# Exploring a minibinder for a PSP1 C-terminal domain

The starting design is a helical minibinder of 83 residues with no reliably predicted position on its target, a PSP1 C-terminal domain-containing protein from Planctomycetaceae.

Target sequence: MAERLLIRYGVMGEVARFAATDVACETGAAVVVRSSRGEELGMVVGRETNGEAAIDGSPKVLRSATDDDRHRQSELRTECETDFPKWQDRIREWQVDLELIDLEKTLDGEKLVLYVLNDRGPETTKLALRAAAAGFGVIEVQPVGREGLIHAATGGGGCGSCGHKK

Starting binder: MEGYTTPEQYRALRHLTFGQKMSLINALDRWAEENGVDVDSEEFRDYARRFHKAHGLTDAEAEAFTQTAQRILRFFRAARAAQ

Folding the sequences together gives this model.
């Protein structure tokens, strides 16, 4: 029987489904997951046992969080706190019309996420391009609105080969 | 532009979740619209500081979050006007 956990992760509190075939965790437990962004610390907030098989490469629970994982997360949060005003300065200097509200790094350190108030693609693209030109590695610019994250599409399938119908 | 969140203000508000912050901001937006108050006005700032303190923020937190709320509401209102 396939089991999926509902896990809250990220500084914006996003909840998603993660496969948990080899990891048994109670509601409230801290876990490390493989999300679409990388490795992240999260908290189990529910579970489903509907039996549909997960596709290889799908989001999954990697392990229960260790003390080292929690310590690493704390270090990354401190680093982001230090970097917040530096990113505000860069956004202003680059003349990007976005308001930075928070940032975080994935637990593996490979991706930086900048959370901004803006559902306008040109400014988010401008920020990503300026950051890439400045050498900041893998950057994700994530728009945020009144109800949380702003996603370009809500369908999980992502089959966008026909733009006018469907 | 003055009024950017300082590092100290950012740290002071990290105990609030994004949802908590937005709940307070949306309540202020509604109040301002219902009362015809400009979100950039001193009347708005005075109300917002009292409102935040009534919701448990310290004086320093209320001042910081009022500045943050004004920036966020300016942004949302500008975005609506551009639609």
């Amino acid at each position: 029987m396939a089991e999926r956990l509902l896990i809250r992760y990220g500084v914006m509190g996003e909840v998603a489904r993660f496969a948990a075939t080899d990891v048994a965790c109670e509601t409230g437990a801290a876990v490390v997951v493989r999300s679409s962004r990388g490795e992240e610390l999260g908290m189990v907030v529910g579970r489903e046992t509907n039996g549909e098989a997960a596709i290889d490469g799908s989001p999954k629970v990697l392990r229960s969080a260790t003390d080292d994982d929690r310590h690493r997360q704390s270090e990354l949060r401190t680093e982001c706190e230090t970097d917040f005003p530096k990113w505000q300065d860069r956004i202003r200097e680059w003349q990007v019309d976005l308001e930075l509200i928070d940032l975080e790094k994935t637990l593996d350190g490979e991706k930086l996420v900048l959370y901004v108030l803006n559902d306008r693609g040109p400014e988010t693209t401008k920020l990503a391009l300026r950051a890439a030109a400045a050498g900041f590695g893998v950057i994700e610019v994530q728009p945020v609105g009144r109800e949380g994250l702003i996603h370009a599409a809500t369908g999980g399938g992502g089959c966008g080969s026909c733009g006018h119908k469907k | 532009m003055e009024g950017y969140t300082t590092p100290e203000q950012y740290r002071a508000l990290r105990h609030l979740t994004f949802g908590q912050k937005m709940s307070l901001i949306n309540a202020l937006d509604r109040w301002a619209e219902e009362n015809g108050v400009d979100v950039d006005s001193e009347e708005f700032r005075d109300y917002a500081r009292r409102f935040h303190k009534a919701h448990g923020l310290t004086d320093a937190e209320a001042e910081a979050f009022t500045q943050t709320a004004q920036r966020i509401l300016r942004f949302f209102r500008a975005a609506r006007a551009a639609q």

However plausible they look, all structures and binding effects here are computed, and none is measured. Each trial makes replacements in the binder and is compared with the best design so far.

## Trial 1

Phe18 lies in the binder's second helix and Leu73 in its fourth, neither with known partners. What would you expect Phe18→Tyr + Leu73→Asp to do to binding?

Probably weaken it, the prediction says. Placement remains uncertain, so contacts offer no explanation, and the starting design stays.

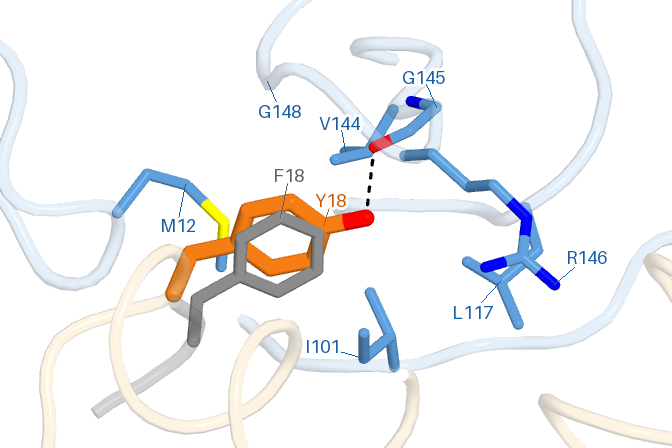
Phe18→Tyr near the target's Met12, Ile101 and Val144, with the old side chain gray, the new one orange and target residues blue. The close-ups each come from a single predicted structure, whose polar contacts are dashed; the description keeps to bonds found in a majority of the models.

## Trial 2

Tyr10, in the first helix, and Phe75, in the fourth, also lack assignable contacts. Is Tyr10→Asp + Phe75→His beneficial, detrimental or neutral?

Detrimental, as modelled. Both positions become more polar, but without a dependable pose the cause is unclear.

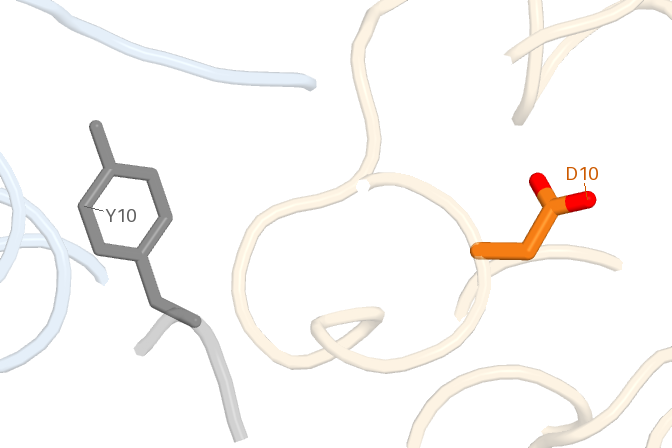
Tyr10→Asp, with the old binder overlaid on the new pose and no target residue close enough to draw.

## Trial 3

Tyr4 sits in the opening loop and Phe76 in the fourth helix, their partners unknown. If the binder carried Tyr4→Phe + Phe76→Arg, would binding get stronger?

No, it is predicted to weaken. The pose is still unresolved, and neither replacement can be blamed alone.

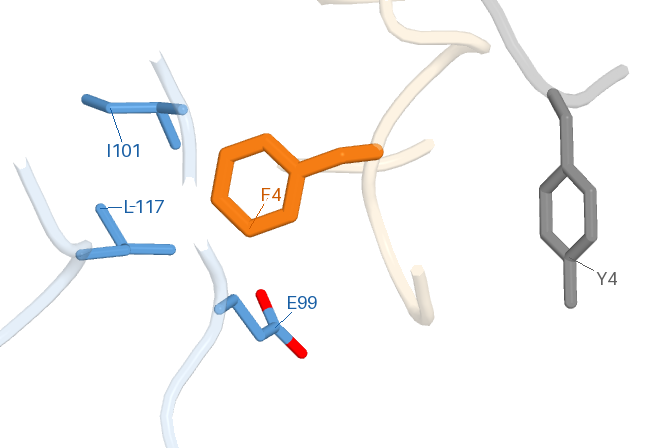
Tyr4→Phe near the target's Glu99, Ile101 and Leu117, with the old binder overlaid on the new pose.

## Trial 4

Phe18 and Asp29 share the second helix and have no established contacts. Say we introduce Phe18→His + Asp29→His: gain, loss or no real change?

A predicted loss. A hydrophobic ring and a negative charge go, but no trustworthy interface shows which matters.

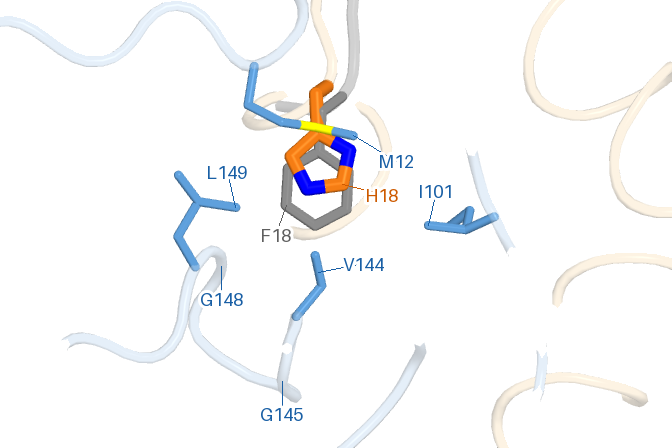
Phe18→His near the target's Met12, Ile101 and Val144.

## Trial 5

Phe18 and Phe76 are bulky aromatics, still without defined partners. With Phe18→Ala + Phe76→Leu, would the complex be more or less stable?

Less stable, by prediction. Both side chains shrink, and placement is again too uncertain to explain the result.

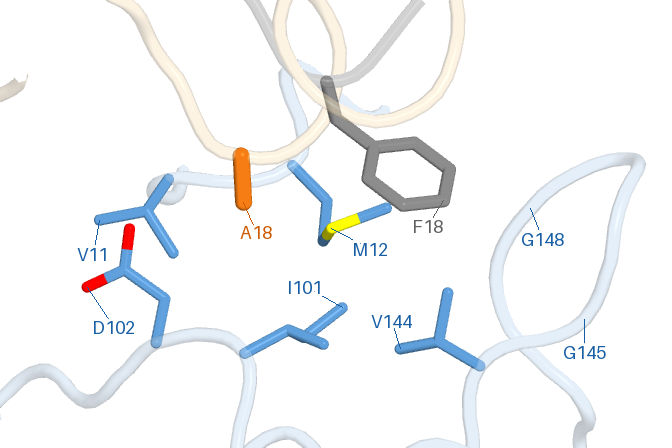
Phe18→Ala near the target's Met12, Ile101 and Val144.

## Trial 6

Neither Arg11, in the first helix, nor Phe75 has a known contact. Does Arg11→Lys + Phe75→His favor binding or disfavor it?

Neither, the prediction suggests. Contacts do appear: Lys11 grazes the target's Glu81, and His75 rests against its Glu99 and Leu117. They bring no clear advantage, so the starting design stays.

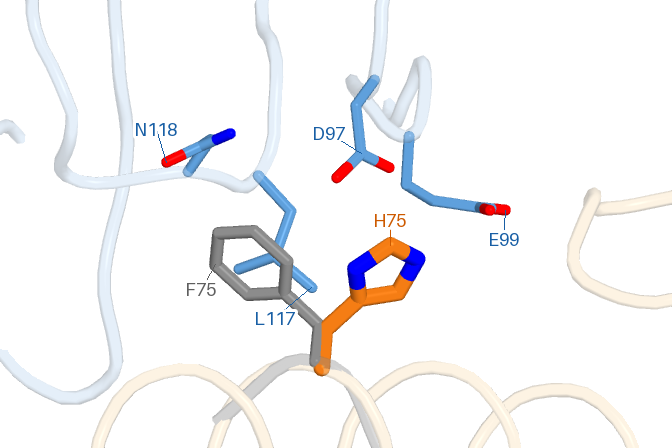
Phe75→His beside the target's Asp97, Glu99, Leu117 and Asn118.

## Trial 7

His52 lies in the third helix, with no identifiable target partner. What might His52→Asn do to binding, if anything?

Probably strengthen it, according to the model, and this becomes the best design so far. Asn52 makes no lasting contact with the target, so the effect may be indirect, perhaps through the binder's own fold.

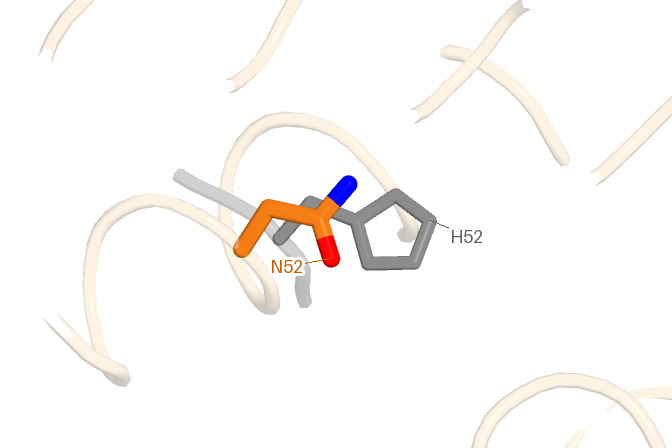
His52→Asn, with no target residue close enough to draw.

## Trial 8

The binder now has a defined pose, in which Arg11 forms a salt bridge with the target's Glu81. Would you call Arg11→Lys beneficial, detrimental or neutral?

Neutral, as predicted, and Arg11 stays. Lysine lies against Glu81 without the bridge, while some packing shifts elsewhere. This particular bridge seems dispensable.

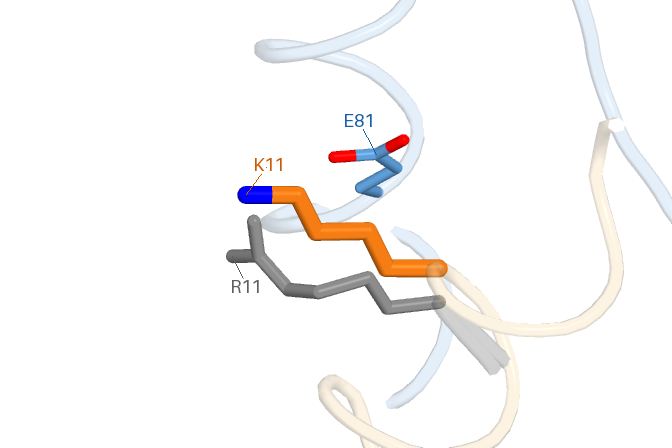
Arg11→Lys beside the target's Glu81.

## Trial 9

Gly19, in the second helix, has no persistent target contact, while Phe76 leans on the target's Leu117 and Arg146. Would Gly19→Leu + Phe76→Leu strengthen binding?

Yes, predicted binding gets far stronger, and both replacements are carried forward. Leu19 reaches the target's Glu147, and Leu76 keeps the Leu117 contact. The binder's Tyr4, Pro7 and Ile72 gain contacts with the target's Arg92, Glu81 and Ile101, respectively. Leucine adds surface and suits a helix better than glycine, which may help, but neither replacement is tested alone.

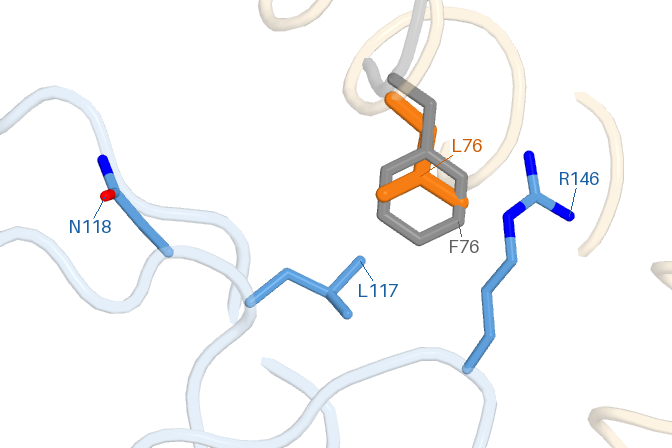
Phe76→Leu beside the target's Leu117, Asn118 and Arg146.

## Trial 10

Arg71, in the fourth helix, lies against the target's Glu99 and forms a salt bridge with it. Say we make Arg71→Ile: gain, loss or no real change?

A large predicted loss. Isoleucine only brushes Glu99. The binder's Thr5 gains hydrogen bonds to that glutamate, but Tyr4 loses the target's Gln88 and Asp89. A short hydrophobic side chain probably cannot replace arginine's reach and charge.

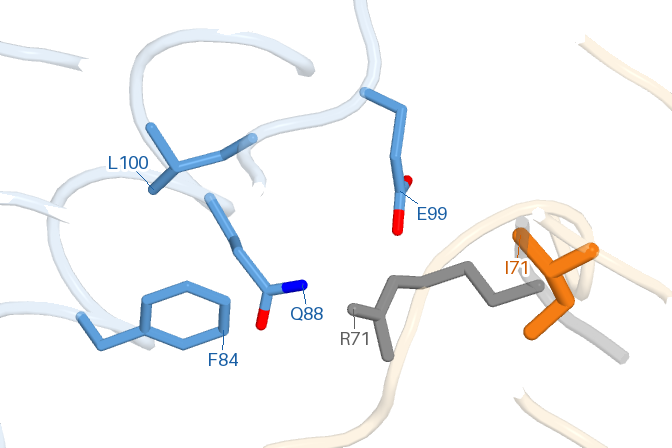
Arg71→Ile near the target's Phe84, Gln88, Glu99 and Leu100.

## Trial 11

Phe75 covers the target's Asp97, Leu98, Glu99, Leu117 and Asn118. Would Phe75→Ser make the complex more or less stable?

Far less stable, in the model. Serine hydrogen-bonds to Asn118 but gives up the ring's packing, and Tyr4 again leaves the target's Gln88 and Asp89. A small polar group seems a poor substitute for broad coverage.

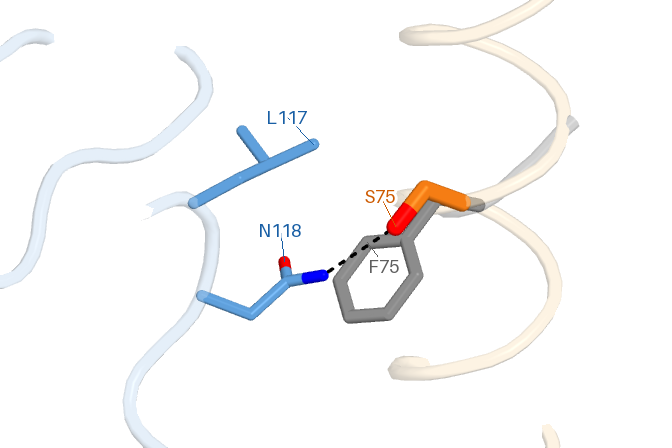
Phe75→Ser near the target's Leu117 and Asn118, with the old binder overlaid on the new pose.

## Trial 12

Arg71 pairs with the target's Glu99, and Leu76 touches its Leu117. Does Arg71→Gln + Leu76→Ile favor binding or disfavor it?

The prediction disfavors it. Gln71 only skims the target's Gln88 and Glu99, while Ile76 keeps Leu117 and adds Arg146. The missing salt bridge is a likely cause, as in trial 10, though Ile76 may contribute.

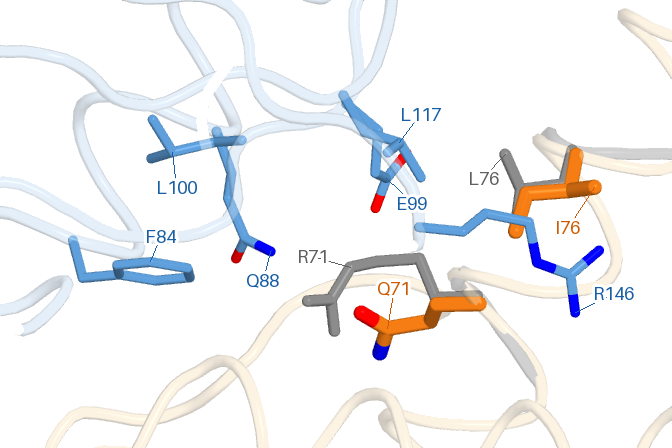
Arg71→Gln + Leu76→Ile near the target's Gln88, Glu99, Leu117 and Arg146.

## Trial 13

Arg14, in the first helix, bridges to the target's Glu81 near its like-charged Arg77. Asn26, in the second, hydrogen-bonds to the target's Arg146. What do you expect from Arg14→Gly + Asn26→Tyr?

Probably weaker binding, as computed. Gly14 has no lasting contact. Tyr26 lies against Arg146, which loses its packing with the binder's Met22 and its salt bridge with Asp29. These losses may outweigh any relief of charge repulsion.

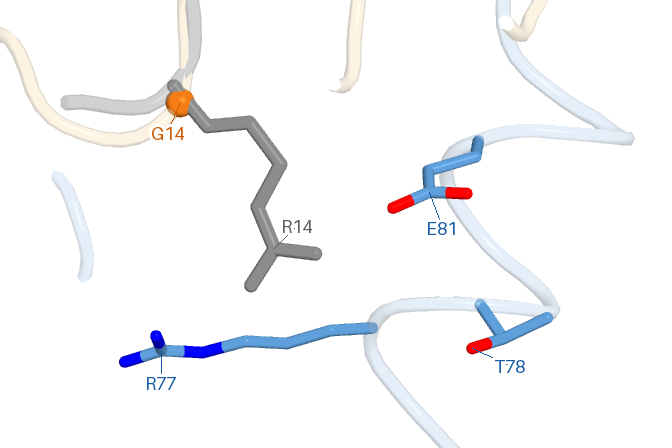
Arg14→Gly near the target's Arg77, Thr78 and Glu81.

## Trial 14

Asp29 forms a salt bridge with the target's Arg146, while Phe65, in the fourth helix, has no regular target contact. Is Asp29→Glu + Phe65→Met beneficial, detrimental or neutral?

Beneficial, by prediction, and both join the best design so far. Glu29 keeps the bridge, Met65 stays off the interface, and Thr5 gains a hydrogen bond to the target's Gln88. Glutamate's longer reach or altered packing within the binder could be responsible.

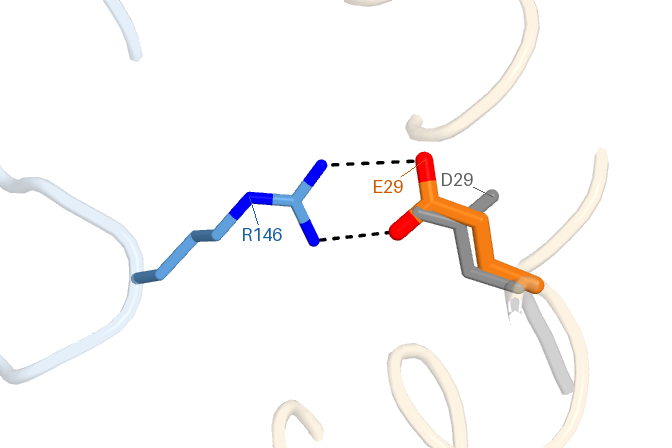
Asp29→Glu beside the target's Arg146.

## Trial 15

Arg71 now engages both the target's Glu99 and its Leu100 backbone. Phe75 covers the target's Asp97, Leu98, Glu99 and Leu117. Would binding get stronger with Arg71→Lys + Phe75→His?

No, it is predicted to weaken greatly. Lys71 hardly reaches Glu99, while His75 hydrogen-bonds to it and touches Leu117. The pose shifts, and the binder's opening loop loses contacts. Charge alone may not suffice at position 71, though the smaller, more polar ring at 75 could also be responsible.

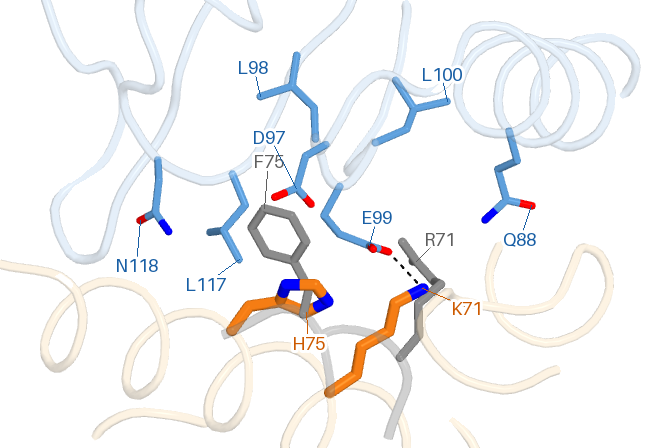
Arg71→Lys + Phe75→His near the target's Asp97, Glu99, Leu100 and Leu117.

## Trial 16

Phe75 rests on that same patch, including the target's acidic Asp97 and Glu99. Say we introduce Phe75→Lys alone: gain, loss or no real change?

A predicted loss. Lysine bridges to Glu99 and keeps Leu117, but leaves Asp97 and Leu98 as the pose shifts and the opening loop rearranges. The ring's shape appears to be worth more than a matching charge.

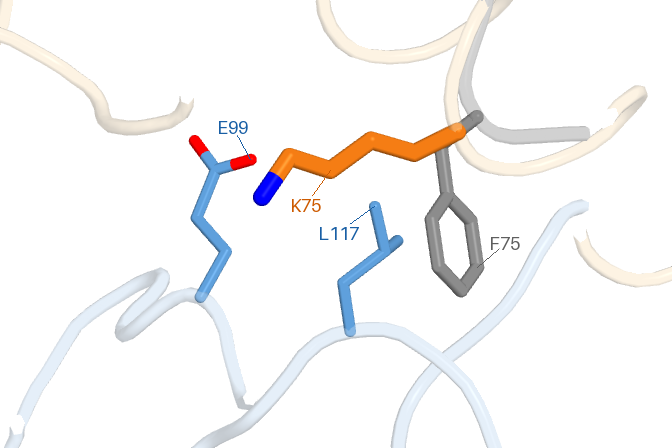
Phe75→Lys near the target's Glu99 and Leu117, with the old binder overlaid on the new pose.

## Trial 17

Tyr4 lies against the target's Asp89 and Arg92 and hydrogen-bonds to Asp89. Would Tyr4→Phe leave the complex more or less stable?

About equally stable, as modelled, so tyrosine stays. Phenylalanine loses the hydrogen bond but still touches both residues and adds the target's Gln88. The hydroxyl seems optional.

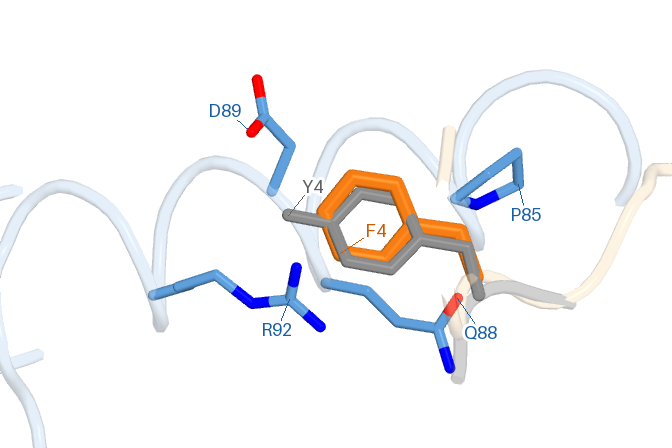
Tyr4→Phe beside the target's Pro85, Gln88, Asp89 and Arg92.

## Trial 18

Arg14 pairs with the target's Glu81, and Phe75 spans its Asp97, Leu98, Glu99 and Leu117. Does Arg14→Lys + Phe75→Val favor binding or disfavor it?

The prediction strongly disfavors it. Lys14 just grazes Glu81, Val75 keeps only Glu99 and Leu117, and contacts near the binder's N-terminus fall away. Shorter reach at either position could explain this.

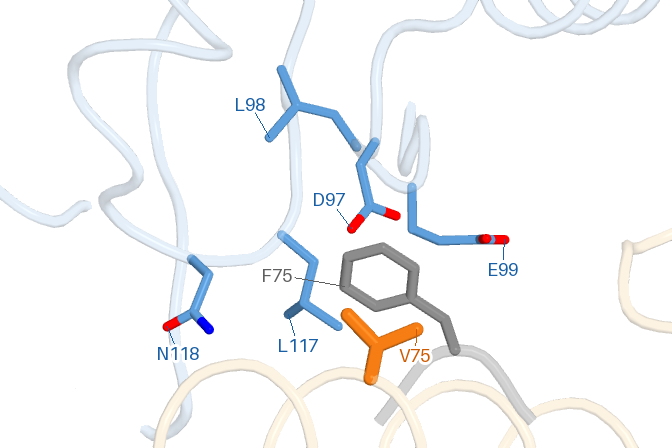
Phe75→Val near the target's Asp97, Leu98, Glu99 and Leu117.

## What this target wants from a binder

The best design overall comes from trial 14 and carries Gly19→Leu + Asp29→Glu + His52→Asn + Phe65→Met + Phe76→Leu. It has a confidently modelled interface and is predicted to bind far better than the start.

Final binder: MEGYTTPEQYRALRHLTFLQKMSLINALERWAEENGVDVDSEEFRDYARRFNKAHGLTDAEAEAMTQTAQRILRFLRAARAAQ

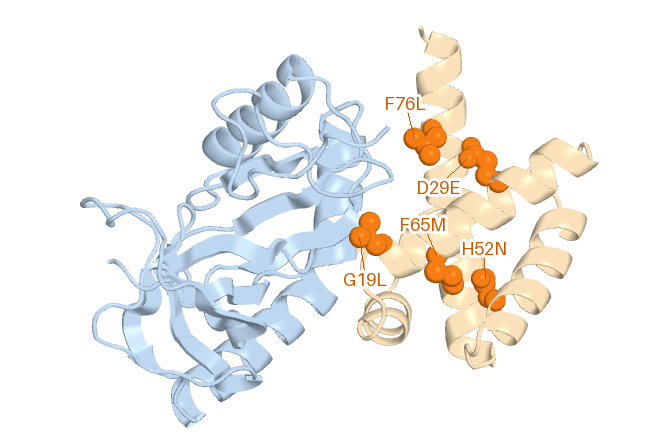
The final complex, with the target pale blue, the binder pale orange and side chains that differ from the start as orange spheres.

In the binder's fourth helix, the predictions most clearly favor phenylalanine at 75, spread over the target's Asp97 to Glu99 and Leu117, and arginine at 71, engaging its Glu99 and Leu100 backbone. Nearby, the binder's Ile72 and Leu76 give hydrophobic cover to the target's Ile101 and Leu117.

In the second helix, the favored design sets Phe18 against the target's Met12, Ile101 and Val144, and Leu19 against its Glu147. The binder's Met22, Asn26 and Glu29 meet the target's Arg146 with packing, a hydrogen bond and a negative charge. At the binder's N-terminal end, Arg14 pairs with the target's Glu81, and Tyr10 hydrogen-bonds to its Asp102. These preferences are less certain, since none of these positions is changed alone. Position 11 accepts arginine or lysine, and position 4 accepts tyrosine or phenylalanine.

The predictions argue against trading the ring at 75 for a small or charged side chain, or giving up arginine at 71. More tentatively, they discourage replacing Phe18 or Arg14 and crowding the target's Arg146. A new hydrogen bond or salt bridge appears not to repay the loss of broad packing.